The nanobody in this study covers a sheet edge and the neighbouring loops of a DUF4176 domain-containing protein from Listeria grayi. The surface combines exposed backbone, hydrophobic side chains and acidic groups, with several lysines nearby. Plausible as they may be, all the structures and binding effects described here are computed rather than measured.

Target: MLTKDALPIGSIVYLKKSLKKIMITGRLIIDSEKEEQVVFDYSGCEYPKGVVDETILAFNQEDITDVRYRGYSDDDEEELIKRMMEWQEEELGLKQQEEASELEL

Starting nanobody: EVQLVESGGGTVQPGGSLRLSCEVSGTTDNIKSVGWDRQAPGKQRELVATIYSKGRLTYADSVKGRFAISRDKDKNTVYLEMNNLKPEDTAVYYCDVRQPLSGTGIMMFSWGQGTQVTVSS

Backbone model:
Amino acid sequence: MLTKDALPIGSIVYLKKSLKKIMITGRLIIDSEKEEQVVFDYSGCEYPKGVVDETILAFNQEDITDVRYRGYSDDDEEELIKRMMEWQEEELGLKQQEEASELEL
Amino acid sequence: EVQLVESGGGTVQPGGSLRLSCEVSGTTDNIKSVGWDRQAPGKQRELVATIYSKGRLTYADSVKGRFAISRDKDKNTVYLEMNNLKPEDTAVYYCDVRQPLSGTGIMMFSWGQGTQVTVSS
Repeated sequence: MLTKDALPIGSIVYLKKSLKKIMITGRLIIDSEKEEQVVFDYSGCEYPKGVVDETILAFNQEDITDVRYRGYSDDDEEELIKRMMEWQEEELGLKQQEEASELEL
Repeated sequence: EVQLVESGGGTVQPGGSLRLSCEVSGTTDNIKSVGWDRQAPGKQRELVATIYSKGRLTYADSVKGRFAISRDKDKNTVYLEMNNLKPEDTAVYYCDVRQPLSGTGIMMFSWGQGTQVTVSS
């Protein structure tokens, strides 16, 4: 889950099982399938190549092994992170309500 | 890494049919799914259909009953049969692949350059 220390877009990281630098391109990535919603903390592409080869990685905080550069951050970034964290808290509450309803059946 | 080549797009009249093909090459082990997305001008990209490595199929509600996804294991190719096409199906159609990286929570998403489908009266 994202925290107040979430990496800004443009941050450069290394991931598990890779020696390539990855640039953060997005946060709070939702991959919806049939009856399952999968949420990733980050998306990224190969640095410095970018999204030119039509490949994106989705990953979480625990997949990051090193942070080489933290991207630009200002008040707009801080506000966006706050809203994303609020969304995560709301989503967790909805999951708990759904699980309670399923148990009644 | 995988390379994805889409083909089979074109222009058809409403009610017509097309079959899209996606040839998958490169490092193809550990593929979770192959599917189709589409993006119409001015709209968000949307999932259309997916075939999972274990055989499960999924479809967007807007195409259920009209589109069928399938795989030819011998040719390493995935098809999208599109029937009863409507003007709202006009879009660029992209083949996509999901590959998990073993021993991690990382997912790799790859897609091709796309093929144009135009349905016009």

Numbering runs sequentially along each chain, without an antibody scheme. Binder residues 107 to 111, mostly in CDR3, pair backbone to backbone with target E54, I56 and A58. Every substitution is in the binder and is made on the running best.

## Design 1: P100K, F109Y

In CDR3, P100 has no lasting contact, while F109 rests against target D31 and A58. Should the binder carry P100K and F109Y, its affinity is predicted to rise, and this becomes the running best. K100 stays free, but Y109 hydrogen-bonds to D31. Giving that carboxylate a hydroxyl partner may outweigh the loss of polar contacts to target E33, T55 and D63.

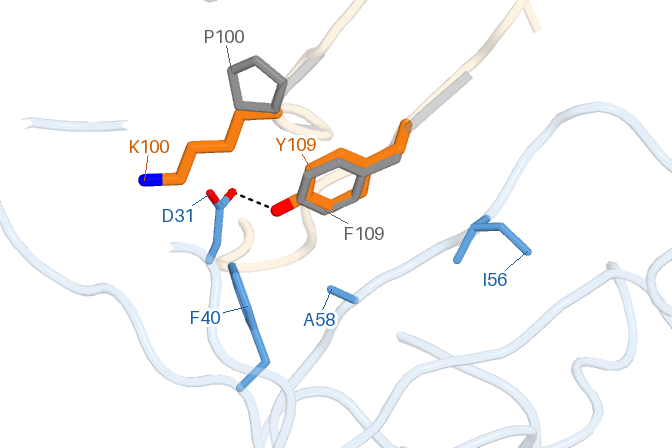
F109Y and P100K with target D31, F40, I56 and A58; old side chains are gray, new ones orange and target residues blue. In every panel, a dashed line is a polar contact in that particular model; the discussion ignores those that don't recur across predictions.

## Design 2: Y52I, G105R, Y109I

Y52, in CDR2, grazes target E33 and K34; G105 brushes target F40, A58 and D63; Y109 bonds to target D31. Swap in all three and the result is a predicted weaker binder. I52 loses contact and R105 only skims F40. I109 packs on target I56 but cannot hydrogen-bond to D31, a likely cost.

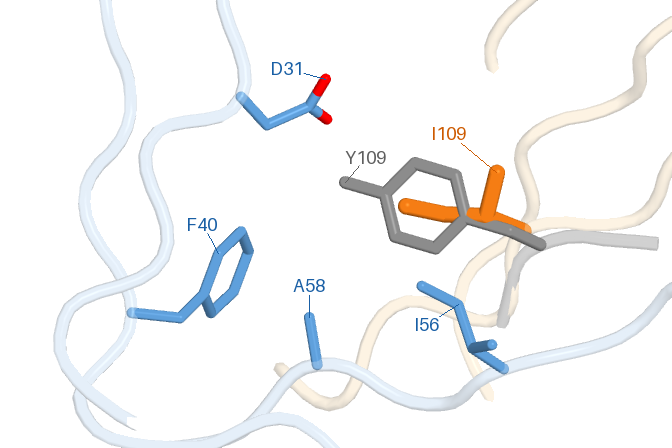
Y109I with target D31, F40, I56 and A58.

## Design 3: G105A, Y109L

The same lightly engaged glycine and D31-bound tyrosine are replaced. Introduced together, G105A and Y109L give a computed affinity that is severely compromised. A105 adds no firm contact, and L109 retains only the backbone bond to target I56. Losing the grip on target D31 probably contributes.

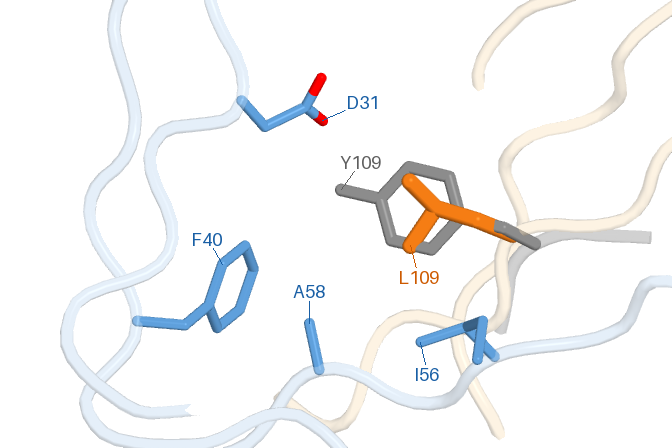
Y109L with target D31, F40, I56 and A58.

## Design 4: K100P, M108R

K100 has no steady partner, and M108 lies across target T55 and L57. With K100P and M108R, the modelled hold on the target is essentially unchanged, and the running best stays. R108 covers the same pair, presumably using its aliphatic stem as methionine does. Unless the two effects cancel, restoring proline costs little, which points to F109Y as the useful part of design 1.

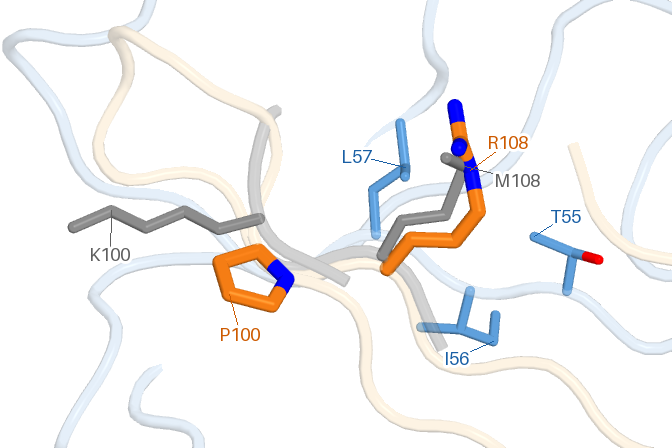
M108R and K100P with target T55, I56 and L57.

## Design 5: T104Y, Y109F

T104 leans on target K17, and Y109 offers its hydroxyl to target D31. It seems from the prediction that the T104Y, Y109F variant binds far less strongly than the running best. No reliable pose emerges. Since the starting design accommodates F109, suspicion falls on the bulky ring at 104.

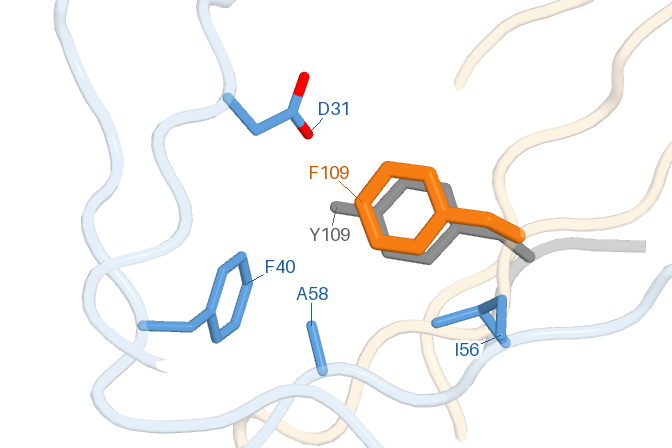
Y109F with target D31, F40, I56 and A58.

## Design 6: R98L, G105M, I106T

R98 forms salt bridges with target D31 and E33, G105 makes only glancing contact, and I106 nestles against target L15, F59 and D63. Predicted binding after these substitutions is far worse than that of the running best. The placement is uncertain, but removing both a complementary charge and hydrophobic bulk could be responsible.

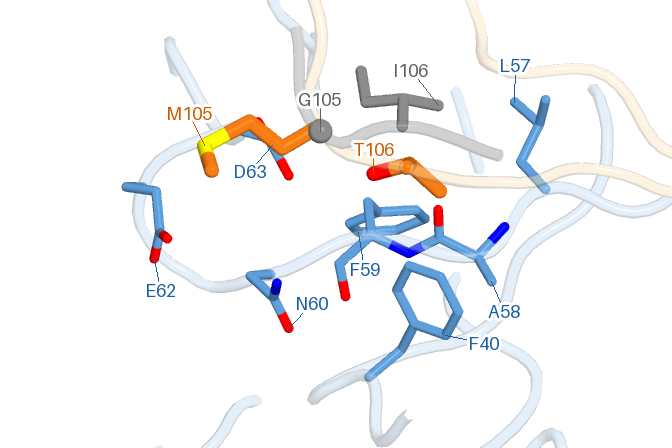
I106T and G105M laid onto the earlier pose, with target F40, L57, F59, N60 and D63.

## Design 7: L101I, I106L, Y109E

L101 has no regular partner, I106 sits against target L15 and F59, and Y109 bonds to target D31. Should the binder carry all three substitutions, its affinity is expected to fall sharply. The model settles on no convincing complex. Glutamate would bring negative charge near D31, so repulsion is one possible cause.

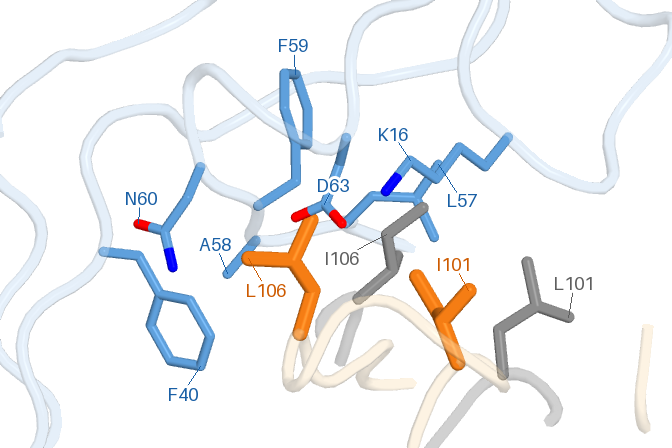
I106L and L101I laid onto the earlier pose, with target K16, L57, F59 and D63.

## Design 8: I106Y, M107F, Y109I

M107 packs against target F40, between I106 at target L15 and Y109 at target D31. Swap in this trio and the nanobody ends up, by prediction, a much weaker binder. With no trustworthy pose, one can only suspect that the two new rings crowd the strand while the D31 bond is forfeited.

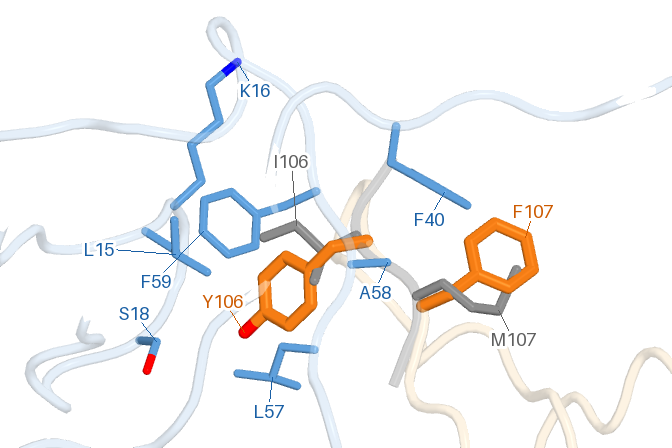
I106Y and M107F with target L15, F40, L57, A58 and F59.

## Design 9: G105P, M107I

G105 lies loosely beside target D63, and M107 meets target F40 and the backbone of A58. Introduced into the binder, G105P and M107I give a predicted affinity that is badly compromised. P105 packs on D63 and I107 keeps both contacts, so the contacts do not explain the drop. Proline may constrain the loop unfavourably.

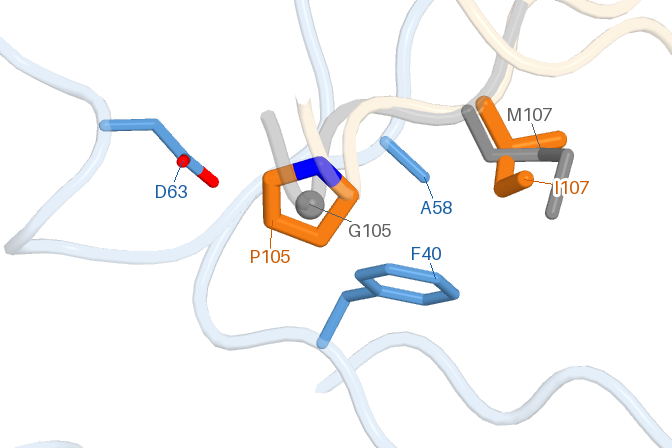
M107I and G105P with target F40, A58 and D63.

## Design 10: G105T, S110R

Neither residue is much engaged: G105 skirts target D63, and S110 grazes target E54 and T55. With G105T and S110R, the modelled hold tightens, giving a new running best. T105 hydrogen-bonds to target N60 and D63 and packs against E62, while R110 bonds to T55. Both plausibly help by satisfying polar groups, although binder K64 now approaches the like-charged target K34.

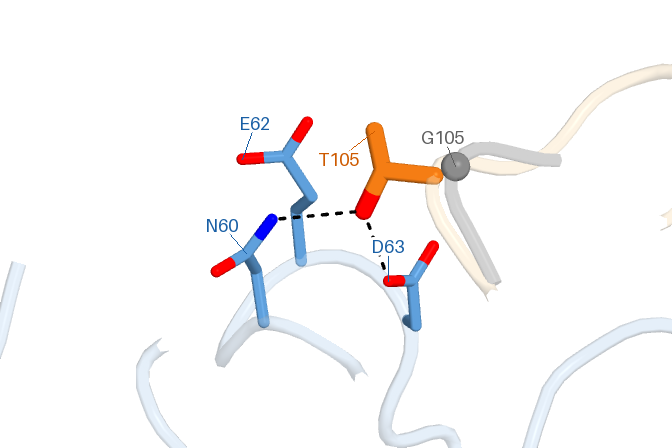
G105T with target N60, E62 and D63.

## Design 11: R56K, T104Y, Y109F

R56, in CDR2, now pairs with target E35; T104 touches target K16 and K17; Y109 bonds to target D31. This variant appears in the model to bind far less strongly than the running best. All those contacts vanish, as do the bonds from binder S102 to target K17 and binder T105 to target N60. The tyrosine at 104 may disturb the surrounding loop.

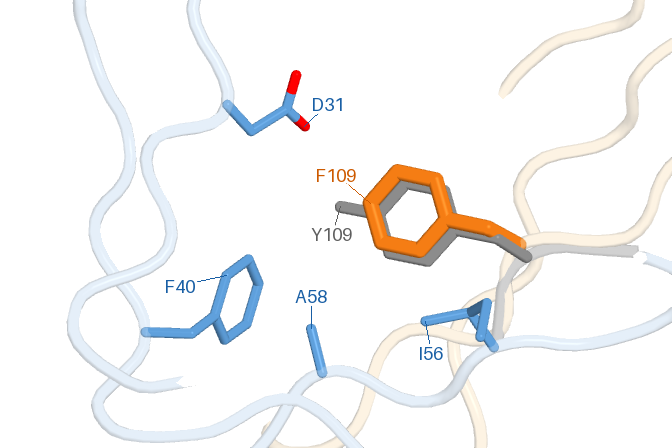
Y109F with target D31, F40, I56 and A58.

## Design 12: Y52R, R98K, Y109S

Y52 packs on target E33, R98 bridges target D31 and E33, and Y109 also holds D31. Computed binding after these substitutions is worse than that of the running best. R52 gains salt bridges to target E33 and E36, but K98 reaches only D31, and S109 keeps just its backbone bond. The added charge pairs apparently cannot make up for these losses.

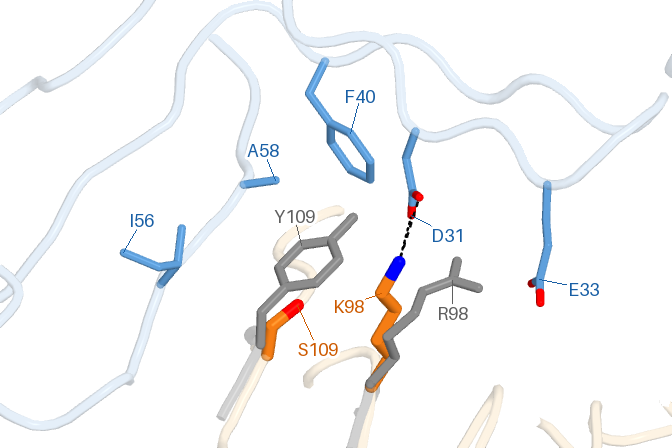
Y109S and R98K with target D31, E33, F40, I56 and A58.

## Design 13: T104N, T105V, Y109W

T104 contacts target K16 and K17, T105 bonds to target N60 and D63, and Y109 to target D31. Should the binder carry these substitutions, its predicted affinity falls steeply. No dependable pose is found. Valine mimics threonine's shape without its hydroxyl, and tryptophan lacks tyrosine's, so lost hydrogen bonds are a reasonable guess.

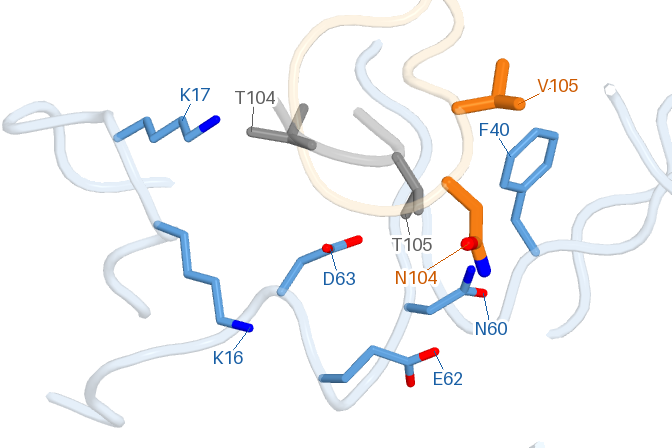
T105V and T104N with target K16, K17, N60, E62 and D63.

## Design 14: S102P, I106L

S102 makes a backbone hydrogen bond to target K17, and I106 touches target L15, L57, F59 and D63. Swap in S102P and I106L and the result is a far weaker binder in the model. P102 preserves its bond, but L106 loses L57 and D63. The site may be sensitive to side-chain branching, though proline could also strain the loop.

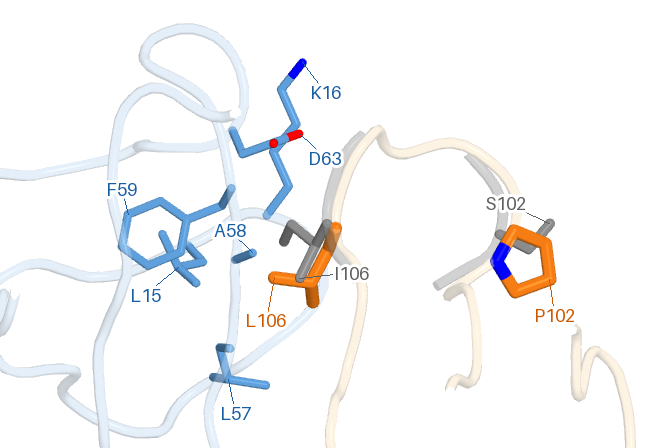
I106L and S102P with target L15, K16, L57, F59 and D63.

## Design 15: R56H, M107W, Y109S

R56 pairs with target E35, M107 lies on target F40, and Y109 bonds to target D31. Introduced together, the substitutions give an expected affinity that is compromised. The binder shifts, and W107 reaches target V38 as well as F40. However, H56 loses the salt bridge, S109 misses D31, and binder R98 releases target E33, probably outweighing the extra packing.

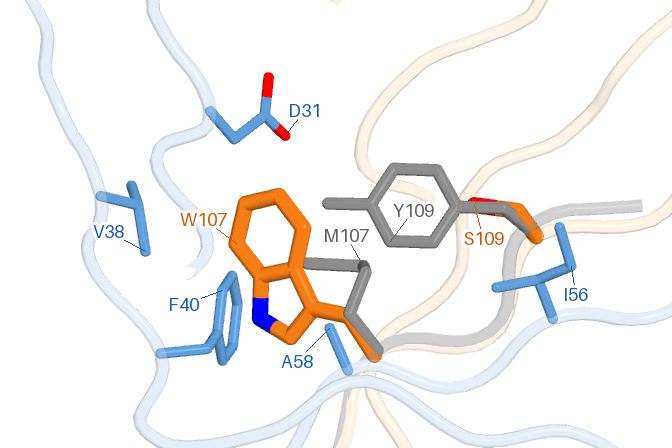
M107W and Y109S with target D31, V38, F40, I56 and A58.

## Design 16: Y52W, T58V, L101I

Y52 rests on target E33, whereas T58, in CDR2, and L101 have no steady partners. With all three substitutions, the predicted hold tightens, and this becomes the running best. W52 remains on E33, V58 packs against target K34, and I101 against target K17. The gain may come from covering the hydrocarbon stems of these charged residues.

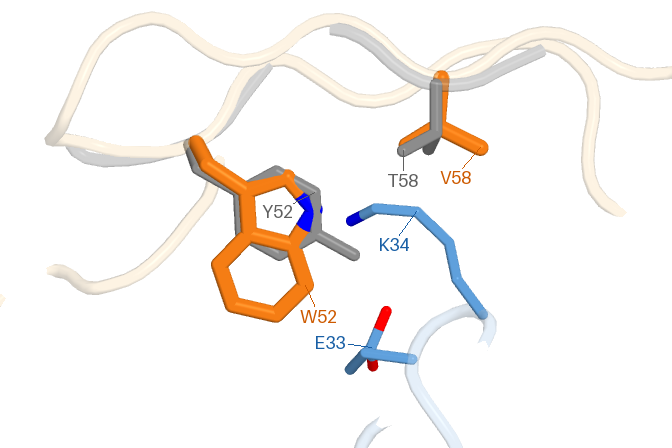
Y52W and T58V with target E33 and K34.

## Design 17: T105P, M108R, R110S

T105 bonds to target N60 and D63, M108 covers target T55 and L57, and R110 bonds to T55. It seems from the model that this variant binds far less strongly than the running best. R108 keeps its packing, but P105 and S110 lose their hydrogen bonds, and the loop withdraws contacts from target K16 and K17. Since M108R appears tolerated in design 4, the other two are likelier causes.

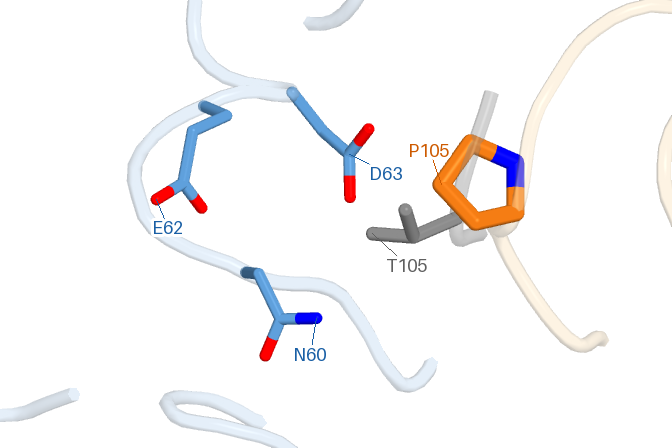
T105P with target N60, E62 and D63.

## Design 18: V58F, I106K

V58 packs on target K34, and I106 on target L15, F59 and D63. Predicted binding after V58F and I106K is far worse than that of the running best. The pose moves, F58 loses contact, and K106 trades its packing for a hydrogen bond to the backbone of target K16. A charged tip probably suits this largely hydrophobic site poorly.

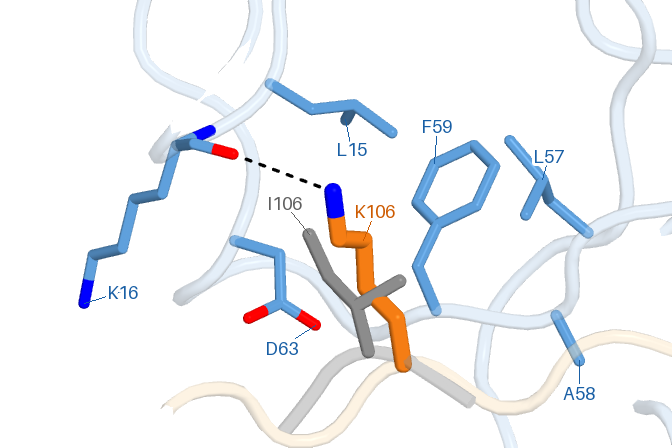
I106K with target L15, K16, L57, F59 and D63.

## What the target asks of a binder

Design 16 is the best overall, with a confidently modelled interface and predicted binding far better than at the start. It carries Y52W, T58V, P100K, L101I, G105T, F109Y and S110R.

Final nanobody: EVQLVESGGGTVQPGGSLRLSCEVSGTTDNIKSVGWDRQAPGKQRELVATIWSKGRLVYADSVKGRFAISRDKDKNTVYLEMNNLKPEDTAVYYCDVRQKISGTTIMMYRWGQGTQVTVSS

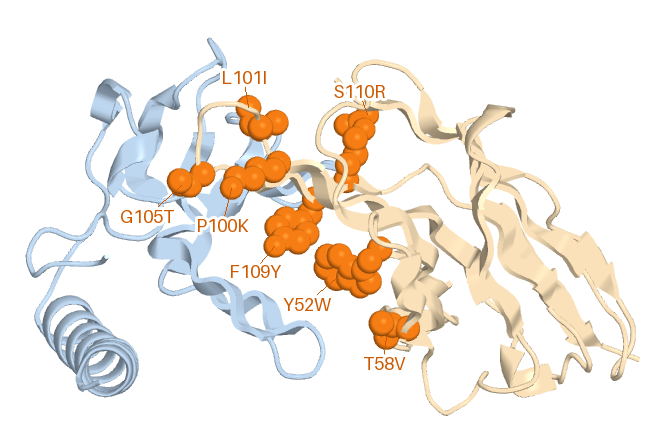
The final complex, with the target pale blue, the binder pale orange and side chains that differ from the start as orange spheres.

The predictions favor a CDR3 strand paired with target E54, I56 and A58, flanked by closely matched side chains. On the binder, they favor isoleucine at 106 against target L15 and F59, and methionine at 107 against target F40. Acidic and polar target groups are best met by donors: R98 for D31 and E33, Y109 for D31, T105 for N60 and D63, and R110 for T55. At the rim, binder W52, V58 and I101 cover target E33, K34 and K17. Position 108 appears to accept methionine or arginine, and 100 seems to matter little.

The predictions disfavor replacing I106, even with leucine, giving up Y109, or placing tyrosine at 104 or proline at 105. Because every design combines substitutions, these single-position preferences remain inferences.